Mutating a minibinder against a bacterial DUF4864 protein

The target was a bacterial DUF4864 domain-containing protein. Its binding site consisted mostly of loops, with a small contribution from strands, and offered both hydrophobic side chains and exposed backbone.

Target sequence: MKRFGGMACWQAALIALALTACDSPPPSAVVLPGVAYVHPKRRSEADVARASEAFYAKETHGQDVVFRSVETERAGYYFYTKFAFEPPADARLVLEVVRTEATAPERYVFSTKVRPQFPVGEYVIGLTGKDAGSPKWVPIAWRLSVVDAQGKVLAATHSFLWGSPTDLGQK

Starting minibinder, 68 residues: MNLMDIMLQMPREEQIAFLRQFDPDESEILRAAIKYLMRREKDDPEIQRALERLSRVLEEVIKAKAAQ

Computed backbone of the complex, before any changes:
């Protein structure tokens, strides 16, 4: 059996490897089932207030879990997310966002230890305070994933421009 | 291959047909993304020319929709 006949397989493999980057690049366009939806929307303080808060004189979230990048600020750009399964309590939500001035996606990590009421409740993730941008700002691209304690991505989805050249940095 | 790479490789007529399907929010996000990439890739003239071509088509499509 000829091991090799023409071009050396190692040369083709080395060329292909050099063209695909040697470091394990993030899976820029990977969608993994398990995210039912992500609905991004800008919200004012009044938009996020609930009538029950006035009655109880404190913030309430009902069936949802609310994360904020700046805990003391309520106005911002929000991601209303729902999963088709209950993320493990020791997992993490990872939100990656591309902004106009940034050279790489900004990364926000939230624990799933506190859980919404499944299957109705949402994980609601607010980019607030300094992370909210200007009143008309929207992210260029974003990705949301659930990552278990071992670093395995259990579910992921992204906006329509994620994985574009905005994420192909040179190393 | 991602959607931006696909759009940059389309011939003009396909870009027009594809971008006509965008809603106004998608068009605004794409406009911002092109502007961002033109700044980031300022030292790559092939990418600059491709982004300029796509930008012109996008603005033509937005203008044409506004005239309807």
């Amino acid at each position: 059996m000829k091991r090799f006949g023409g071009m050396a397989c190692w040369q083709a493999a080395l060329i292909a490897l050099a063209l695909t980057a040697c470091d394990s690049p993030p899976p820029s366009a990977v969608v993994l089932p398990g995210v039912a939806y992500v609905h991004p929307k800008r919200r004012s303080e009044a938009d996020v207030a609930r009538a029950s808060e006035a009655f109880y004189a404190k913030e309430t979230h009902g069936q949802d879990v609310v994360f904020r990048s700046v805990e003391t600020e309520r106005a911002g750009y929000y991601f209303y997310t729902k999963f088709a399964f209950e993320p493990p309590a020791d997992a993490r939500l990872v939100l990656e966002v591309v902004r106009t001035e940034a050279t790489a996606p900004e990364r926000y990590v939230f624990s799933t230890k506190v859980r919404p009421q499944f299957p109705v409740g949402e994980y609601v993730i607010g980019l607030t305070g300094k992370d909210a941008g200007s009143p008309k700002w929207v992210p260029i691209a974003w990705r949301l994933s659930v990552v278990d304690a071992q670093g395995k991505v259990l579910a992921a989805t992204h906006s329509f421009l994620w994985g574009s050249p905005t994420d192909l940095g040179q190393k | 291959m991602n959607l931006m790479d696909i759009m940059l490789q389309m011939p003009r007529e396909e870009q027009i047909a594809f971008l006509r399907q965008f809603d106004p929010d998608e068009s605004e996000i794409l406009r911002a993304a092109i502007k961002y990439l033109m700044r980031r890739e300022k030292d790559d003239p092939e990418i600059q020319r491709a982004l300029e071509r796509l930008s012109r088509v996008l603005e033509e499509v937005i203008k044409a929709k506004a005239a309807q």

All structures and effects described here were predicted by a model, not measured, and real binding may differ.

At the start, binder N2 hydrogen-bonded to the backbone of target G163. Binder L3, F22, E26 and I29 gathered around target F160, binder L30 met target L161, and binder M4 and L37 lay against target P165. Farther along helix 3, binder Y36 covered target V98, T100 and I140, while binder R39 and R40 hydrogen-bonded to the target backbone. Every mutation was in the binder, and each candidate was compared with its parent, the best design up to that point.

The first candidate was M7N/E26F. M7 in helix 1 had grazed target L161, and E26 in helix 3 had rested on target F160. It ranked lower than the parent. The model could not place this binder reliably, so there were no new contacts to inspect. Either a polar residue replacing methionine or a ring replacing glutamate could have been responsible.

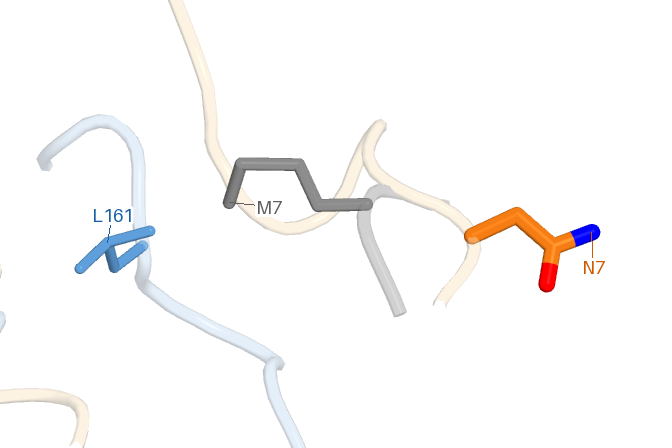
M7N beside target L161, with the variant laid onto the parent's pose, the old side chain gray, the new one orange and the target blue. The close-ups each come from a single predicted structure, whose polar contacts are dashed; the text counts only contacts that most of the models share.

D5F/R39K changed a helix 1 aspartate that brushed target P165 and a helix 3 arginine that hydrogen-bonded to the backbone of target T100. Computed binding went down, and the binder's position became uncertain. Lysine may have lacked the reach and geometry for that hydrogen bond, but its effect could not be separated from the added bulk at position 5.

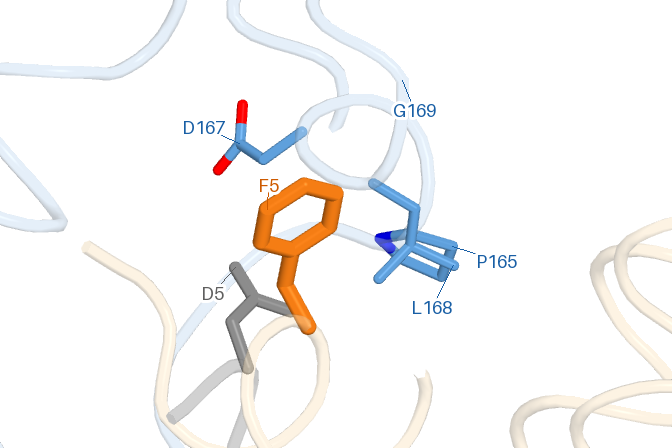
D5F near target P165, D167, L168 and G169.

In L37F/R39A, both mutations fell in helix 3, where L37 had touched target P165 and R39 had bonded to target T100. This candidate scored below the parent and gave no dependable complex. Alanine could not supply the arginine's hydrogen bond, a plausible cost, although phenylalanine at 37 was never tested alone.

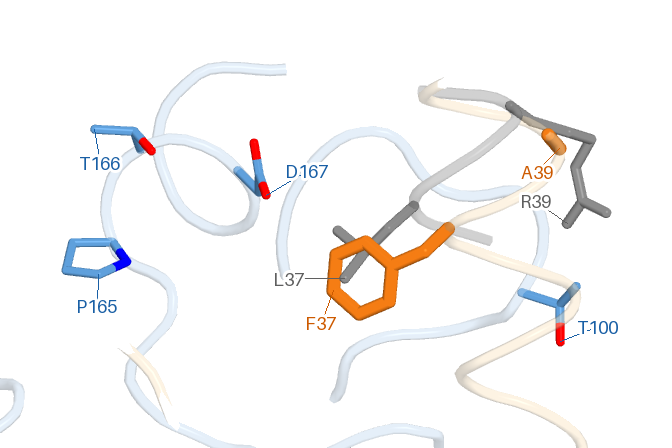
L37F/R39A with target T100, P165, T166 and D167.

D5A/I29L replaced the aspartate at the edge of target P165 and a helix 3 isoleucine seated on target I140 and F160. Predicted affinity was far higher, and this became the parent. The binder shifted, bringing A5 against target P165 and L168, while L29 only skimmed V138, P139, I140, F160 and L161 of the target. Binder N2 gained target D167, binder A32 gained target I140, and binder Y36 traded target T100 and I140 for A102. A small, nonpolar, helix-favoring alanine probably suited the proline and leucine surface better than a carboxylate, but either mutation could have driven the shift.

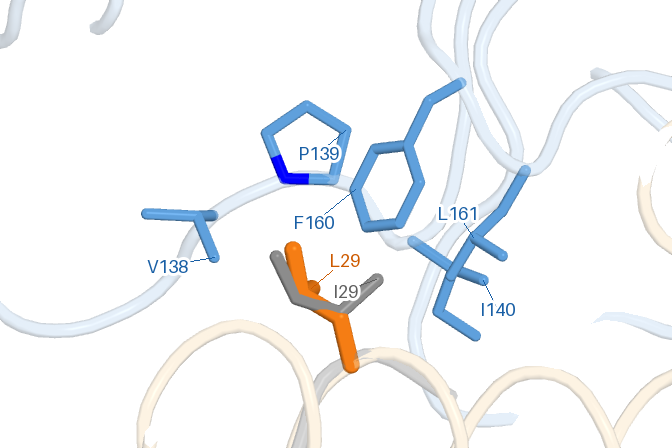
I29L among target V138, P139, I140, F160 and L161, with the old binder laid onto the new pose.

L29W put tryptophan in place of the leucine that lightly touched the target around I140 and F160. Computed binding fell sharply, and no reliable arrangement emerged. The leucine's loose contacts apparently did not mean there was room for an indole ring.

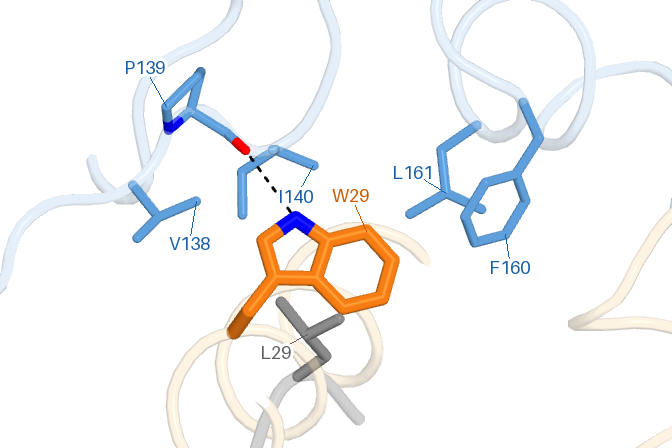
L29W with target V138, P139, I140, F160 and L161.

F18V shortened a helix 2 residue that had no consistent contact with the target. The candidate ranked far lower and could not be positioned with confidence. Interface contacts did not explain this. The phenylalanine may have supported the packing between the binder's own helices, which a smaller, branched valine would do poorly.

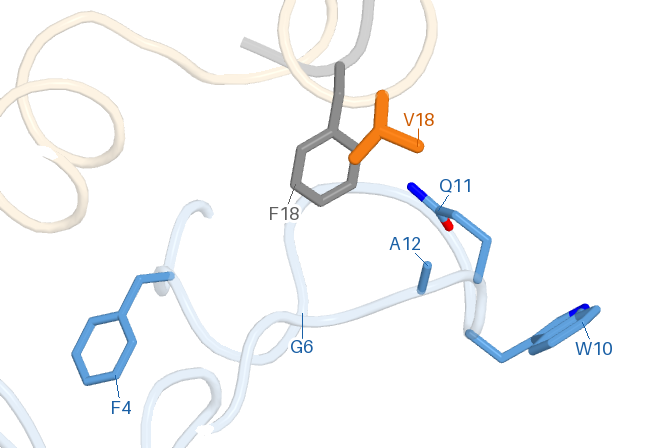
F18V with target F4, G6, W10, Q11 and A12.

M10A/R40H altered a loop methionine without a lasting target contact and a helix 3 arginine that, in this parent, lay against target P27. The pair was predicted to destabilize the complex greatly, leaving its geometry unresolved. Histidine's shorter reach, or the loss of methionine packing within the binder, might have accounted for it.

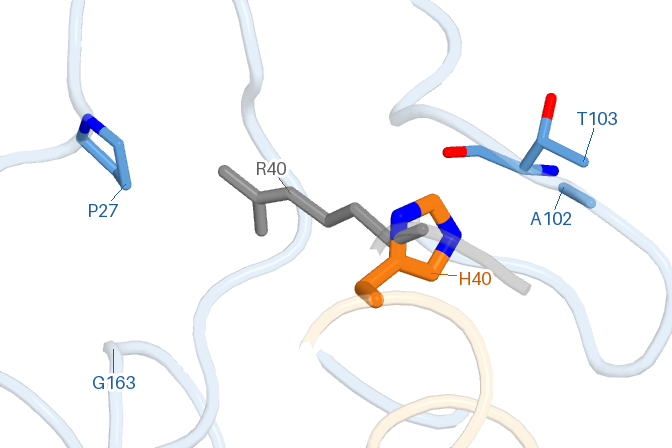
R40H near target P27, A102, T103 and G163.

F18Q/L29W returned to F18, which had no regular target partner, and L29, which grazed the patch around target I140. It scored far below the parent, again without a trustworthy placement. L29W had already caused a large drop alone, so this said little about glutamine at 18.

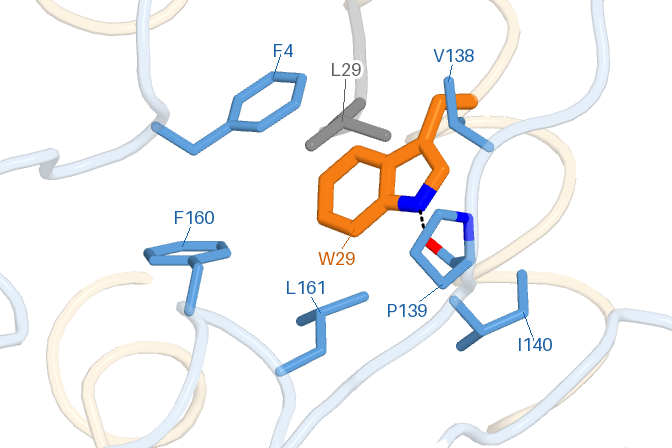
L29W with target F4, V138, P139, I140, F160 and L161.

A32F/L37E changed two helix 3 residues, A32 on target I140 and L37 on target P165. Predicted affinity was much lower, and the model found no convincing binding mode. A charge facing the nonpolar proline ring was one likely penalty, and crowding by a rigid phenyl ring near target I140 was another.

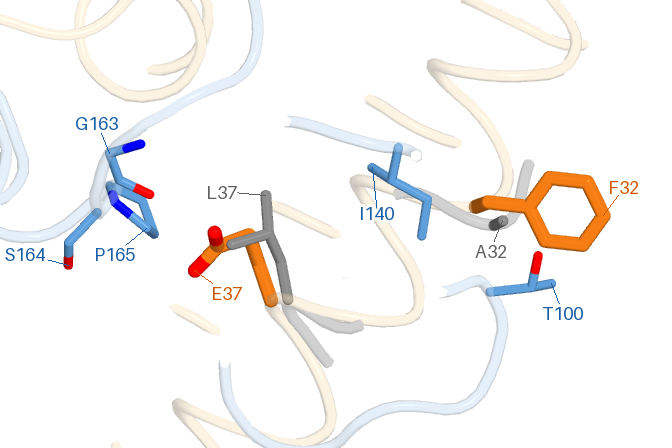
A32F/L37E with target T100, I140, G163, S164 and P165.

M10D introduced a charge at the loop position where methionine had made no steady contact with the target. Computed binding went down steeply. D10 did not engage the target either, yet the binder moved. Its N2 exchanged target D167 for L168, its F18 gained target F160 as E26 lost it, and its L29 settled on target I140. The effect was probably indirect, with methionine helping to hold the helices in place, a reading also compatible with M10A/R40H.

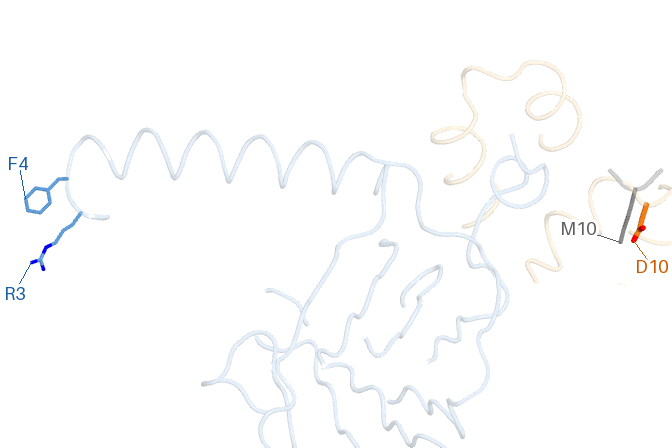
M10D with target R3 and F4.

L37W enlarged the helix 3 leucine that sat on target P165. The mutation was predicted to stabilize the complex and was carried forward. W37 spread across target G163, S164 and P165, and binder M4 regained P165. The binder gave up contacts from N2 to target D167, R40 to target P27 and E41 to target P165. The broad indole likely compensated by lying over the proline and the backbone left accessible by glycine. In hindsight, this cast more suspicion on R39A in L37F/R39A, though the ring and the parent both differed.

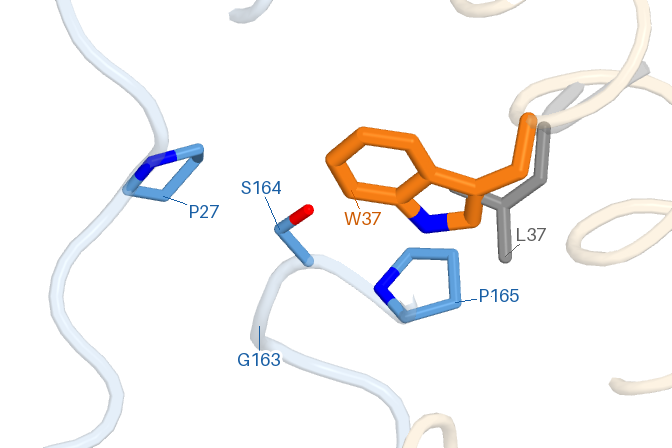
L37W with target P27, G163, S164 and P165.

W37Q then exchanged the ring covering target G163 through P165 for a flexible amide. It ranked lower than the new parent. Q37 hydrogen-bonded to the backbone of target G163 and still touched P165, but the binder shifted. Although its L29 gained target L161, its F22 and E26 left target F160 and its Y36 left target A104. A hydrogen bond seemed a poor substitute for broad packing here.

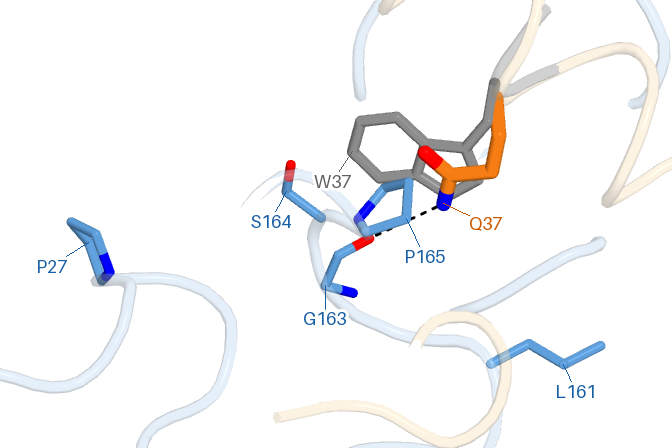
W37Q with target P27, L161, G163, S164 and P165.

L8H replaced a helix 1 leucine that also leaned on target P165. Predicted affinity was lower. H8 met target L168 instead, and in the altered pose binder M4 and A5 lost target P165 and binder Q9 lost target L168, while binder E41 picked up the proline. The more polar imidazole probably disrupted the hydrophobic cluster around that ring.

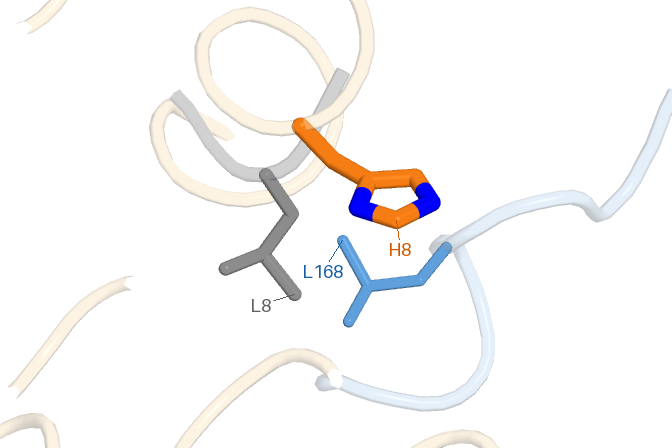
L8H beside target L168, with the old binder laid onto the new pose.

N2S/A32L combined changes in separate parts of the interface. N2, in the opening loop, had touched target A29 and G163 and hydrogen-bonded to the backbone of target S164, while A32 had touched target I140. Computed binding went up, making this the parent. S2 kept the G163 contact and the S164 bond, and its own backbone now hydrogen-bonded to that of target D167. L32 reached target T100 as well as I140. The shorter serine may have let the backbones approach, and leucine may have filled spare space, but neither was tested separately.

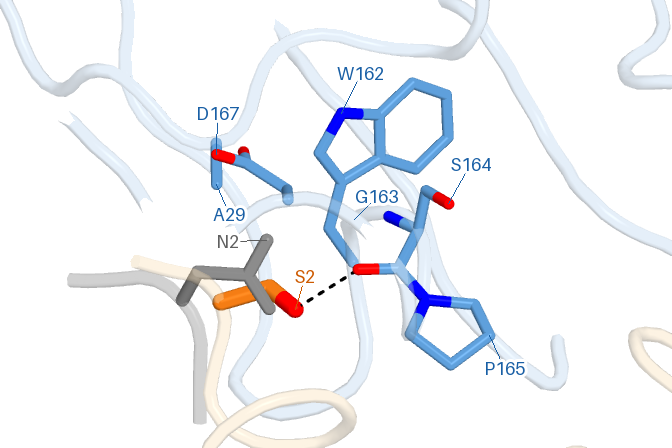
N2S with target A29, W162, G163, S164, P165 and D167.

A33Y placed a large aromatic residue in helix 3, where alanine had contacted target L161. The candidate ranked about level with the parent and was not kept. Y33 reached target V98, I140, A141, L161 and W162 and hydrogen-bonded to the backbone of G163. Meanwhile, target T100 lost both its contact with binder L32 and its hydrogen bond from binder R39. The gains and losses appeared to cancel.

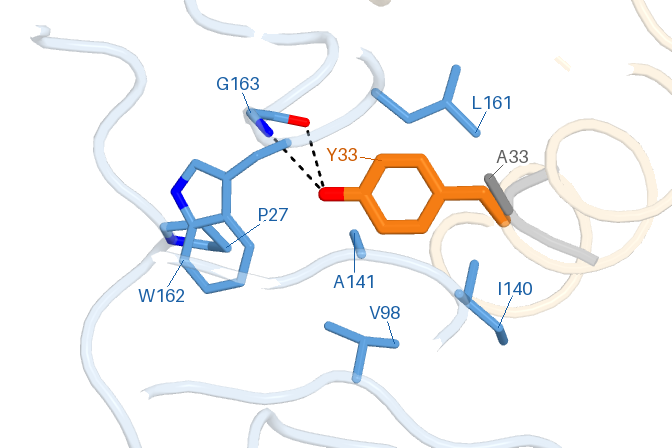
A33Y among target V98, I140, A141, L161, W162 and G163.

E26Y swapped the glutamate lying on target F160 for tyrosine. It scored below the parent. Y26 contacted target L19 and L161 instead as the binder moved. Binder D23 gained target C22, but binder F22, L30 and Y36 lost target F160, L161 and A104, respectively. An aromatic ring seemed unable to sit where the slimmer glutamate had, in keeping with the earlier M7N/E26F result.

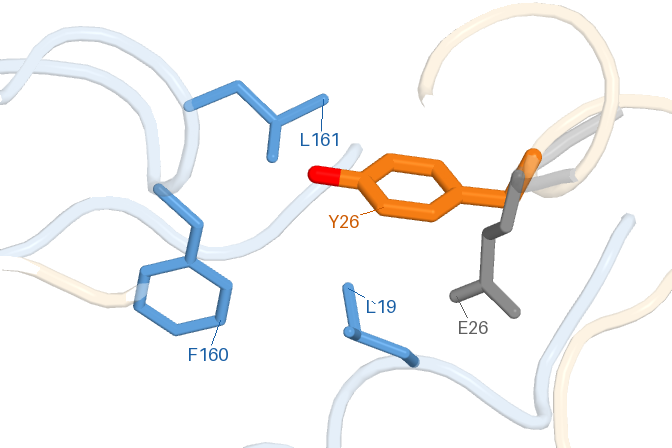
E26Y with target L19, F160 and L161, the old binder laid onto the new pose.

E26Q removed the charge from the same neighbor of target F160 while preserving its shape. Predicted affinity was essentially unchanged, and the parent stayed. Q26 still rested on F160, although binder L32 lost target T100. Shape therefore seemed to matter more than charge at position 26.

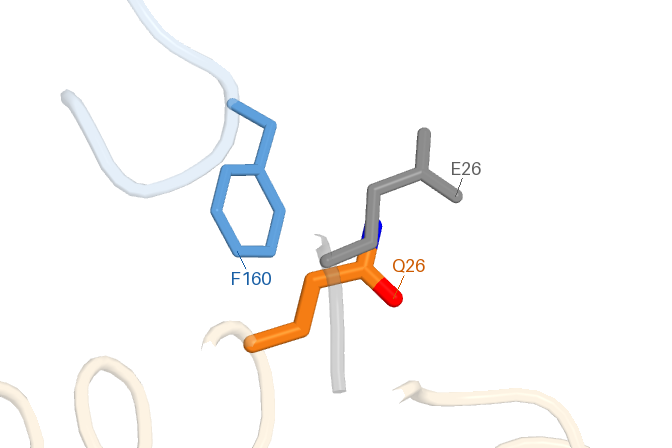
E26Q beside target F160.

Q9L made a helix 1 position hydrophobic where glutamine had only brushed target L168. Computed binding held about steady, and the mutation was not adopted. L9 made the same glancing contact, suggesting that it lay too far out on the rim to bury much surface.

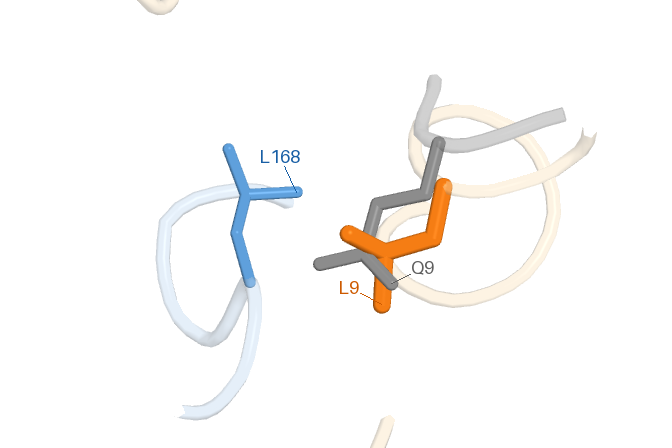
Q9L beside target L168.

M4W enlarged the helix 1 methionine that lay against target P165. It was predicted to destabilize the complex. W4 contacted target L161, G163, S164 and P165 and hydrogen-bonded to the L161 backbone, and binder Y36 gained target I140. However, the pose changed, so that binder S2 lost its contact with target G163 and its bond to S164, and binder A5 came off target P165. The indole probably won its contacts by displacing more useful ones.

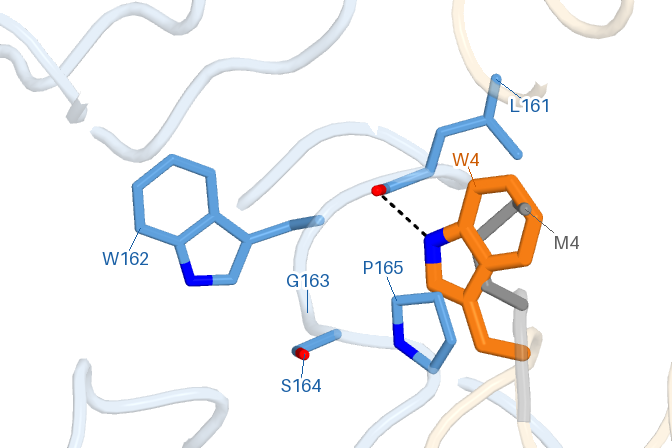
M4W with target L161, W162, G163, S164 and P165, the old binder laid onto the new pose.

The best design overall carried N2S/D5A/I29L/A32L/L37W. It ranked far higher than the starting binder, and its interface was predicted with confidence.

Final sequence: MSLMAIMLQMPREEQIAFLRQFDPDESELLRLAIKYWMRREKDDPEIQRALERLSRVLEEVIKAKAAQ

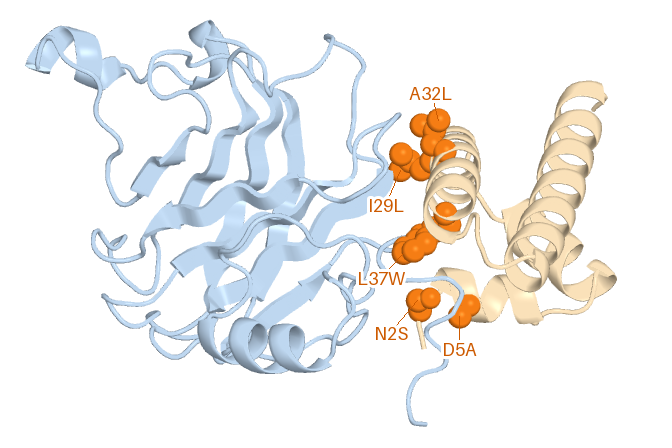
The final complex, with the target pale blue, the binder pale orange and the side chains that differ from the start as orange spheres.

Taken together, the predictions favored a binder that surrounded target P165 with nonpolar side chains of fitting sizes: methionine at 4, alanine at 5, leucine at 8 and a broad tryptophan at 37. Beside that cluster, serine at 2 hydrogen-bonded to the target backbone at S164 and D167. Target F160 and L161 were covered by binder L3, F22, L30 and A33, along with either glutamate or glutamine at 26. Binder L32 met target I140, and binder Y36 lay over target V98 and the loop from A102 to A104. Arginines at 39 and 40 reached the target backbone at T100, A102 and T103, with R39 also forming a salt bridge to target E101. Support for the choices at 2, 5, 32, 39 and 40, and for leucine over isoleucine at 29, came only from paired mutations.

The predictions disfavored tryptophan at 4 or 29, an aromatic ring at 26, and polar replacements at 8 or 37. They also favored keeping binder M10 and F18, even though neither steadily touched the target. Extra contacts brought no predicted gain when they cost the binder its existing backbone hydrogen bonds or its packing on target F160.